User: The target is a polyhydroxyalkanoic acid system family protein from Candidatus Accumulibacter.

Target sequence: MSEIIIRRRHDKSLAEARTAAEHMAGELQEEFGLDYAWDGNRMRFKRPGVTGELTLDEKEVSLSIRLGLLLFAVKPAIERAAHRYFDENFPV

Starting nanobody, numbered sequentially: EVQLQASGGGLVQAGGSLRLSCAASRSILPFFTVGWYRQAPGKQRELVASIRSNGSTNYPDSVKGRFAISRDNAENTVYLQMNSLKPEDTAVYYCNTRLIRFVQFWGQGTQVTVSS

The predicted pose of the binder on its target:
């Protein structure tokens, strides 16, 4: 129910896009304790209060985030942060 | 948004103790890392204690063994117990809550002054 969806075009190869996604996930694993795993071109991630997936294809990166109830008050901040991470790692 | 209220600063003699409090306006502390930072005049702001959501703590060597951070989730408050204070601990102390790099909130500072 409380879900953030972001889609963004990219001009990277699939391999480059995967490297960018791993850079983002690595920072978040280190700082935030976000665990992640790949299933093909789909990265699933989780920690207490946050789950989601990032999907890569040749032209687009998609992000879906589900938030636990206690994080609803900061949902707008989380969404803005997701866009800023994408700006850094998937610049247009 | 989340607001943080830092309090408990003041003037204390060297060797004394103070307890700082950081109260959050929302029940978010179980998910955030809380940190105490200090900044003395002419110096960069530095971390002096942090407590992660899982309860693990971290301290720089300069305060290790003298400062202790603790969290009371029922009160939405984090404490910094400062013992064996030295004049070099004189600074403005700030609390911070952080989920990720771009999702964090700062409190206003509270002055700690340690006289020799």
């Amino acid at each position: 129910m409380s879900e953030i969806i972001i889609r963004r075009r990219h001009d990277k190869s699939l391999a480059e896009a995967r490297t960018a996604a791993e850079h983002m996930a690595g920072e978040l694993q280190e700082e935030f304790g976000l665990d992640y795993a790949w299933d093909g071109n789909r990265m699933r991630f989780k920690r207490p209060g946050v789950t989601g997936e990032l999907t890569l294809d040749e032209k687009e990166v998609s992000l879906s985030i589900r938030l636990g109830l206690l994080l609803f008050a900061v949902k707008p901040a989380i969404e803005r942060a997701a866009h800023r991470y994408f700006d850094e790692n998937f610049p247009v | 948004e989340v607001q943080l209220q830092a309090s408990g600063g003041g003037l204390v003699q060297a060797g004394g103790s103070l307890r700082l409090s950081c109260a959050a306006s929302r029940s978010i502390l179980p998910f955030f890392t809380v940190g105490w930072y200090r900044q003395a005049p002419g110096k960069q702001r530095e971390l002096v204690a942090s407590i992660r959501s899982n309860g693990s703590t971290n301290y720089p060597d300069s305060v290790k063994g003298r400062f202790a951070i603790s969290r009371d989730n029922a009160e939405n408050t984090v404490y910094l117990q400062m013992n064996s204070l030295k004049p070099e601990d004189t600074a403005v102390y700030y609390c911070n809550t952080r989920l990720i790099r771009f999702v964090q909130f700062w409190g206003q500072g509270t002055q700690v002054t340690v006289s020799s």

All structures and binding effects here are model predictions, not experimental findings.

In the model, does S53->L/F102->S tighten or loosen the complex?

Advisor: It loosens the modelled complex, so the starting design remains the baseline. The binder's S53 in CDR2 only grazes target R47, while F102 in CDR3 lies against target A81, R84, Y85 and E88. The mutant has no reliable pose. Losing that broad ring is a plausible cause, but the two mutations cannot be separated.

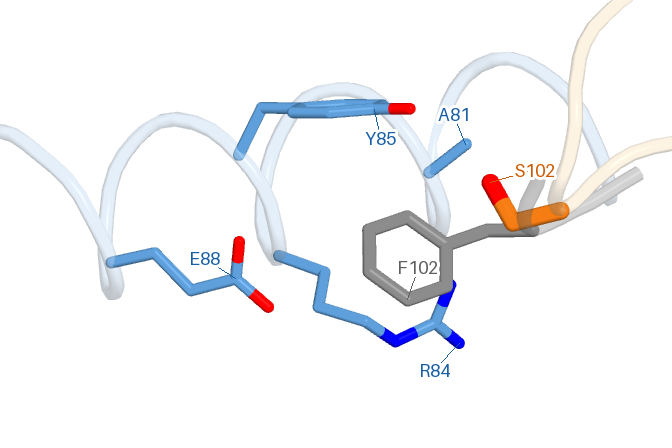
F102->S beside target A81, R84, Y85 and E88, with the old side chain gray, the new one orange and target residues blue. Only one of the repeated predictions is pictured each time, with dashes for its possible hydrogen bonds; the text counts only contacts that most of the models share.

User: Would you expect S53->I alone to loosen the binder's hold?

Advisor: No, the predicted hold is about the same, and the baseline stays. Isoleucine reaches target P48, a nonpolar partner that serine misses. Elsewhere, the binder gains some packing, but its R98 loses a salt bridge to target E31 and its L99 leaves target F32, so the changes may cancel.

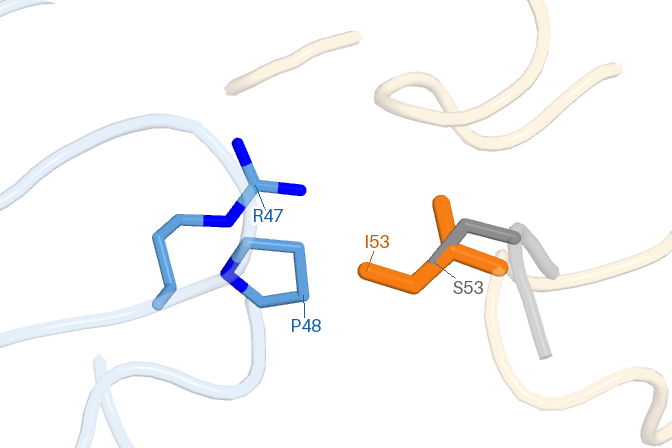
S53->I with target R47 and P48.

User: Does L99->V/F102->I push affinity up or down?

Advisor: Predicted affinity goes far down, and both mutations are dropped. In the baseline's CDR3, L99 rests on target F32 and I78, and F102 covers the helix bearing target A81 and Y85. No dependable pose emerges for the mutant. Both replacements are smaller and branch near the backbone, so either may fall short of its hydrophobic partners.

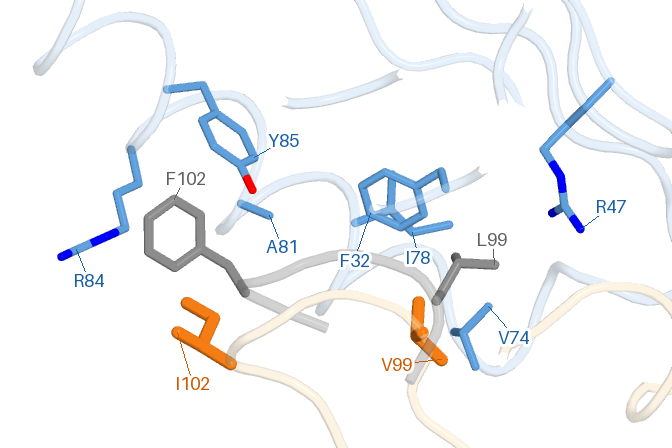
L99->V/F102->I among target F32, I78, A81, R84 and Y85.

User: What does I100->T/F102->Y do to the modelled complex?

Advisor: It leaves it about as tight, so the baseline stands. In CDR3, threonine keeps isoleucine's contacts with target L28 and F32 and adds Y85. Tyrosine preserves the ring's packing and hydrogen-bonds to target E88. Binder R101 gains a salt bridge to target E31 while binder F32 leaves target V74, with no net benefit.

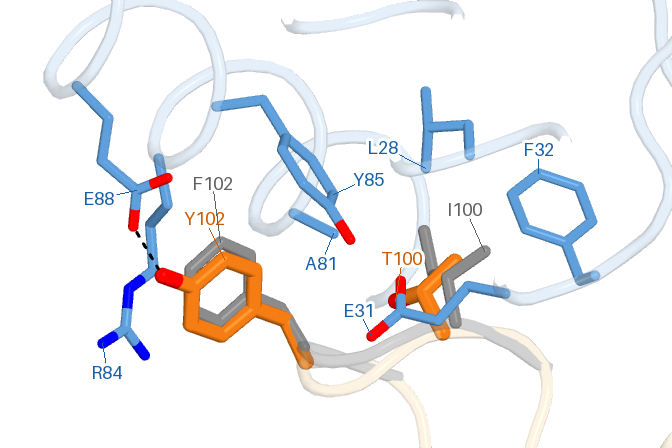
I100->T/F102->Y with target L28, F32, Y85 and E88.

User: Would you expect F31->L/T33->N to weaken the hold?

Advisor: No, the predicted hold tightens, and this mutant becomes the baseline. In CDR1, F31 touches target P48, L70 and L71 and makes a backbone hydrogen bond to R47. Leucine keeps the contacts with L70 and L71, while neither residue at binder position 33 steadily touches the target. These contacts do not explain the gain, and neither mutation can take sole credit.

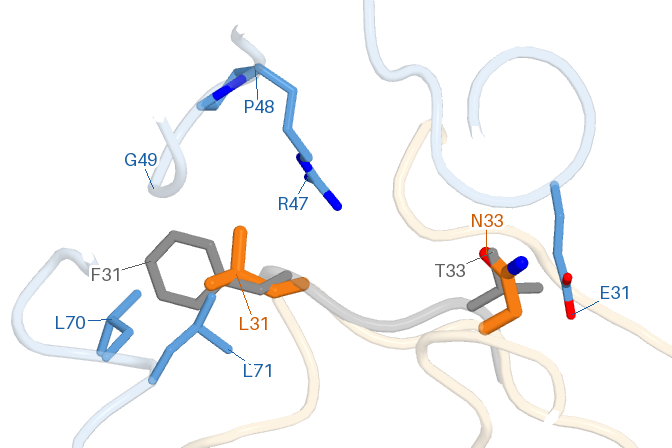
F31->L/T33->N near target E31, R47, P48, L70 and L71.

User: Which way does N54->D/I100->T move affinity?

Advisor: Up, by the prediction, and both mutations join the baseline. Binder position 54 in CDR2 has no stable target contact before or after. T100 keeps target L28 and trades F32 for Y85. New hydrogen bonds link binder N33 to the backbone of target E31, and binder R101 to target Y85 through the backbone, although R98's salt bridge and some packing disappear. The smaller threonine may let the loops settle differently, but it is not isolated from D54.

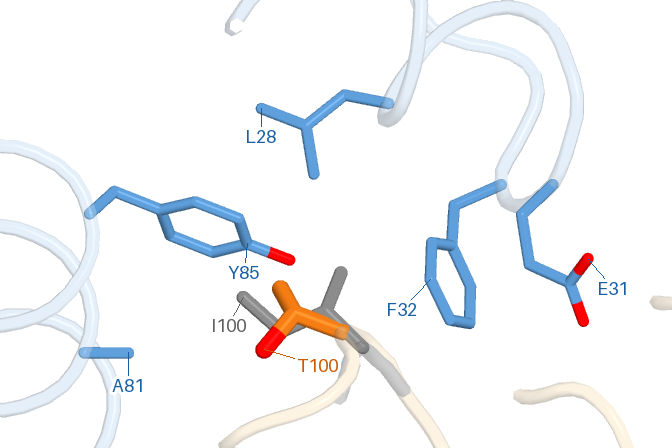
I100->T with target L28, F32 and Y85.

User: Is the computed complex tighter or looser with L31->K/V103->W?

Advisor: Much looser, so the baseline is kept. In this baseline, binder L31 sits among target P48, L70 and L71, with a backbone hydrogen bond to R47, and V103 in CDR3 meets target A77 and I78. The mutant's placement is uncertain. Lysine would bring charge into a greasy patch near an arginine, and tryptophan may crowd valine's spot; either could be responsible.

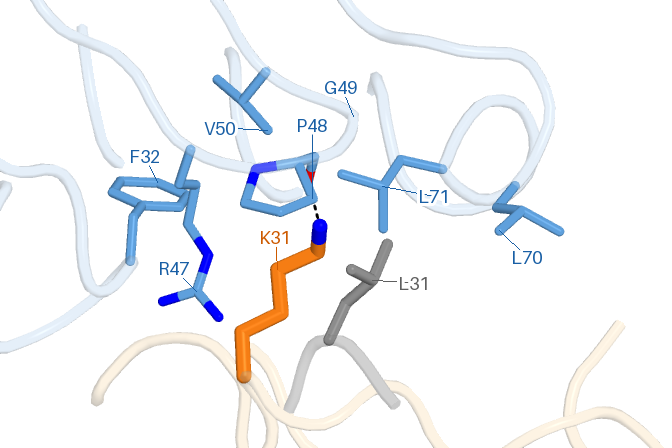
L31->K near target R47, P48, L70 and L71.

User: Would you expect R101->V to loosen the hold?

Advisor: Yes, the predicted hold is far weaker, and R101 stays. This CDR3 arginine forms salt bridges with target E27 and E88, lies against Y85 and makes a backbone hydrogen bond to it. Valine merely brushes target F32 and Y85. With only one mutation involved, the loss strongly suggests that this site needs a long, positive side chain to reach both glutamates.

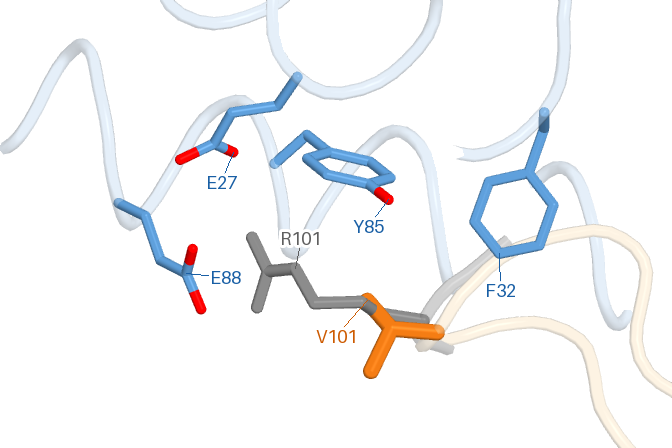
R101->V with target E27, F32, Y85 and E88.

User: Does N33->T/F102->Y raise or lower affinity?

Advisor: It lowers predicted affinity, and the baseline is unchanged. Threonine loses N33's hydrogen bond to the backbone of target E31. Tyrosine again keeps the ring's packing and bonds to target E88, while binder R101 gains a salt bridge to target E31 but loses its bond to Y85. Since tyrosine is tolerated in the earlier pairing, losing N33 is a reasonable suspect, though unproven.

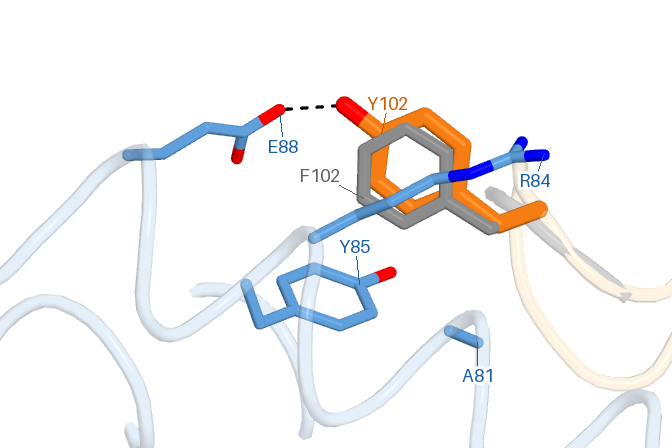
F102->Y against target A81, R84, Y85 and E88.

User: In the model, does F32->Y on the binder tighten or loosen the complex?

Advisor: It loosens the modelled complex, so phenylalanine stays. This CDR1 ring barely reaches target L71, and tyrosine only skims L71 and V74. The hydroxyl may be poorly suited to those nonpolar neighbors, but the contacts give no clear explanation, especially as binder R52 and R98 gain interactions with target E31.

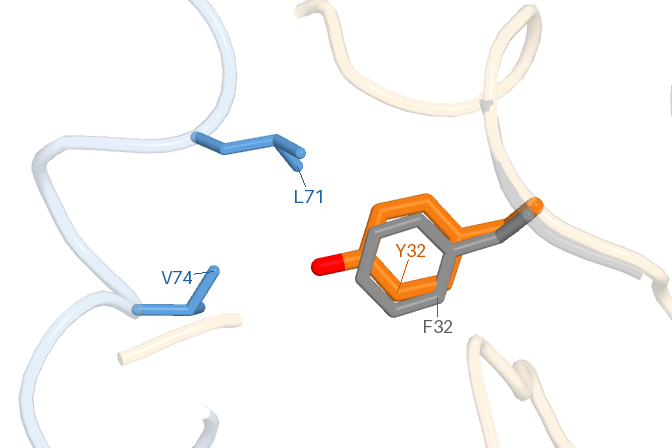
Binder F32->Y near target L71 and V74.

User: Would you expect R98->E to weaken the hold?

Advisor: No, the predicted hold hardly changes, and the baseline keeps R98. Either side chain at this CDR3 position rests on target F32, and in the mutant binder R52 gains a salt bridge to target E31. R98 has no salt bridge to the target in this baseline, which may be why reversing its charge is tolerated.

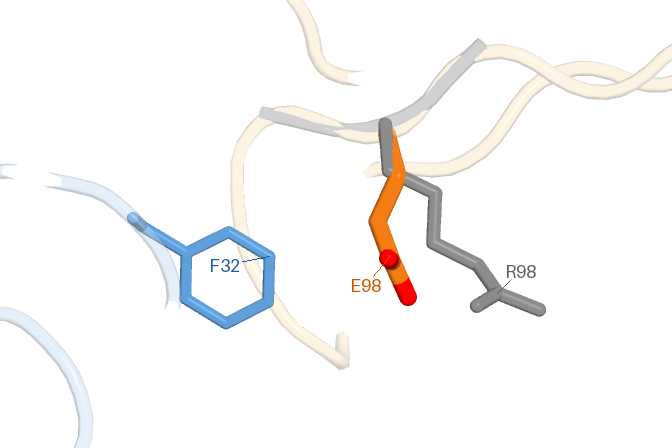
R98->E beside target F32.

User: What is your view of R52->K/T100->Y: affinity up or down?

Advisor: Sharply down in the prediction, so neither is kept. R52 in CDR2 hydrogen-bonds to the backbone of target E30 and E31, and T100 fits against target L28 and Y85. The mutant yields no trustworthy pose. Lysine has fewer hydrogen-bond donors than arginine, and tyrosine may overfill threonine's space, but their shares of the loss are unknown.

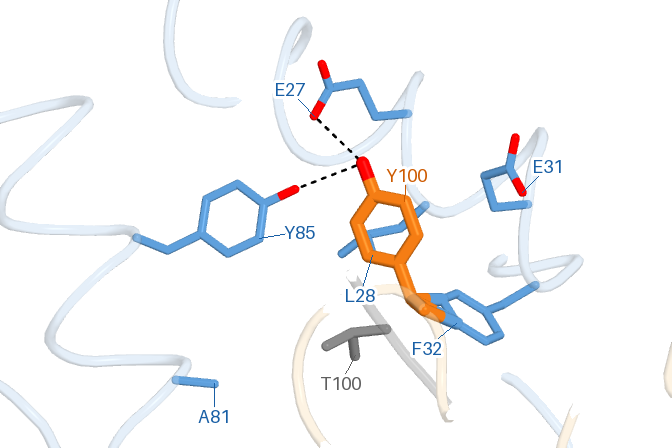
T100->Y among target L28, F32, A81 and Y85.

User: Does L99->D make the computed complex tighter or looser?

Advisor: Far looser, and L99 is retained. In the baseline it nestles against target L71 and I78, whereas the mutant cannot be placed with confidence. Burying a charged carboxylate against those hydrocarbon side chains would be costly, so this position probably needs to be hydrophobic.

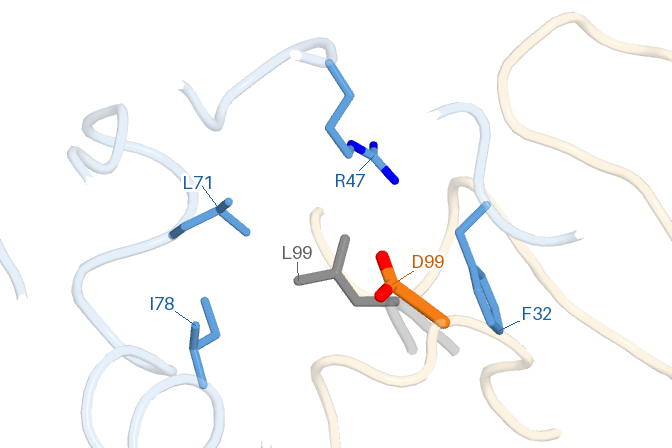
L99->D laid onto the baseline's pose, with target F32, R47, L71 and I78.

User: Would you expect L31->I to loosen the hold?

Advisor: Yes, it is predicted to loosen, so leucine stays. Isoleucine keeps the backbone bond to target R47 and the packing on L70 and L71, but misses P48. Other contacts shift too, including the loss of binder R101's bond to target Y85. The two residues are isomers, so shape seems to matter here as well as hydrophobicity.

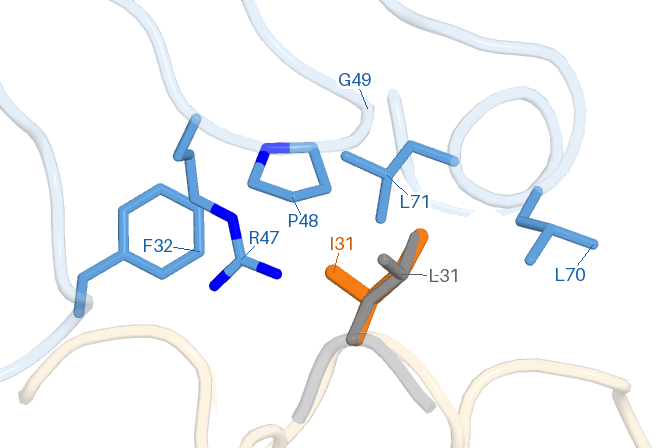
L31->I with target R47, P48, L70 and L71.

User: Does S53->V push affinity up or down?

Advisor: Up, in the model, making this the new baseline. Where serine grazes target R47, valine packs against P48. Binder R52 also gains a salt bridge to target E31, and binder F32 replaces L99 on target L71. A compact nonpolar group appears to suit the proline. Isoleucine reaches it too without a gain, but on an earlier baseline, so size may not be the whole difference.

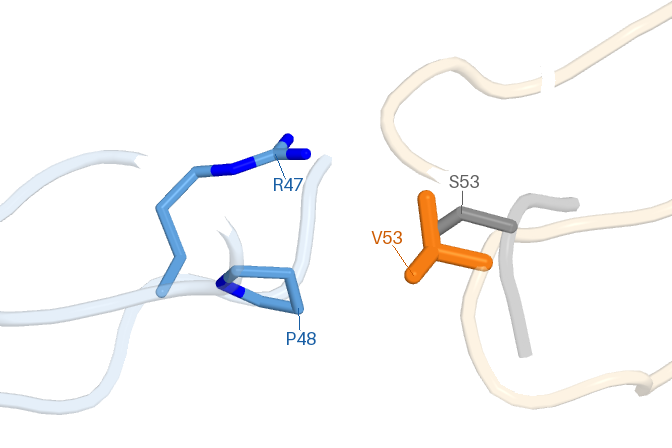
S53->V with target R47 and P48.

User: How does the modelled complex respond to V34->T?

Advisor: It tightens, and T34 enters the baseline. Neither residue at this CDR1 position makes steady contact with the target, and binder R52 loses its salt bridge to target E31. The contacts do not account for the gain; an indirect effect on the loop's shape is possible.

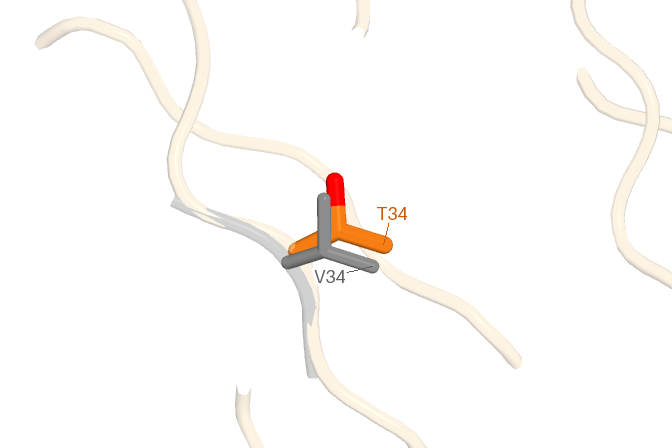
V34->T, with no target residue close enough to be drawn.

User: Would you expect T100->M to weaken the hold?

Advisor: Yes, the predicted hold weakens, and T100 stays. Methionine keeps threonine's contacts with target L28 and Y85 and adds A81, so touching more of the target is not enough. A long, flexible side chain may fit this spot less well than a short, branched one.

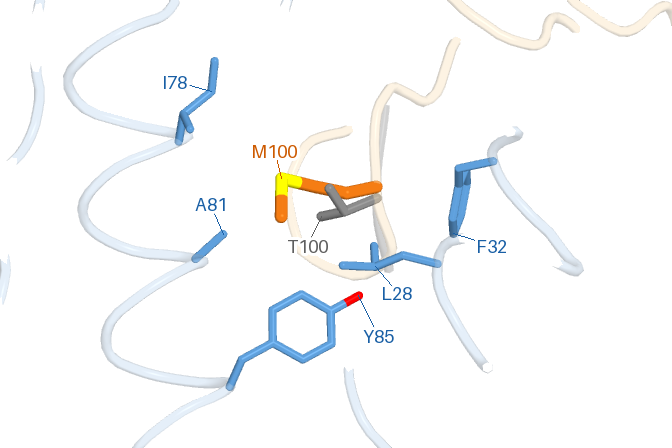
T100->M with target L28, A81 and Y85.

User: Which way does R52->D/F102->L move affinity?

Advisor: Far down, by the prediction, so the baseline stands. Aspartate loses R52's hydrogen bond to the backbone of target E31 and brings negative charge toward an acidic stretch. Leucine keeps target A81, R84 and Y85 but misses E88. Binder N33 also loses its bond to target E31, and new contacts from T100 and R101 do not compensate. Either mutation could contribute.

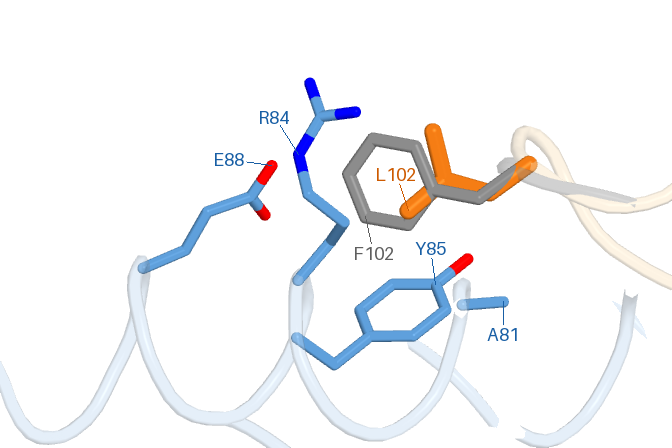
F102->L against target A81, R84, Y85 and E88.

User: Which design comes out best, and what does this target want?

Advisor: The best carries F31->L/T33->N/V34->T/S53->V/N54->D/I100->T. It is predicted to bind far better than the start, with a confidently modelled interface.

Its sequence is: EVQLQASGGGLVQAGGSLRLSCAASRSILPLFNTGWYRQAPGKQRELVASIRVDGSTNYPDSVKGRFAISRDNAENTVYLQMNSLKPEDTAVYYCNTRLTRFVQFWGQGTQVTVSS

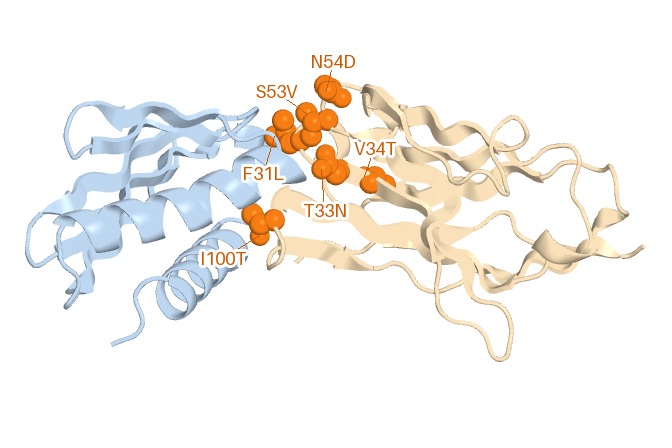
The final complex, with the target pale blue, the binder pale orange and side chains that differ from the start as orange spheres.

The predictions favor a largely hydrophobic interface anchored by charge in CDR3. There, binder R101 reaches target E27 and E88, and hydrophobic L99 meets target I78. Position 100 seems to suit a compact residue against target L28 and Y85, and 102 an aromatic ring along the helix from target A81 to E88, though 102 changes only in paired mutants. Binder V103 and F105 cover target A77, I78 and V74, while the charge at 98 appears to matter little.

In CDR1 and CDR2, the predictions favor leucine at 31 against target P48, L70 and L71, phenylalanine at 32, and valine at 53 on target P48. Binder N33 and R52 supply hydrogen bonds to the backbone of target E31. T34 helps without steady target contact, and D54's own role is unresolved.

They argue against shortening and neutralizing R101, putting charge at 99, using isoleucine at 31 or tyrosine at 32, and lengthening 100. Less certainly, they also disfavor replacing R52, removing the ring at 102, putting lysine at 31 or enlarging 103.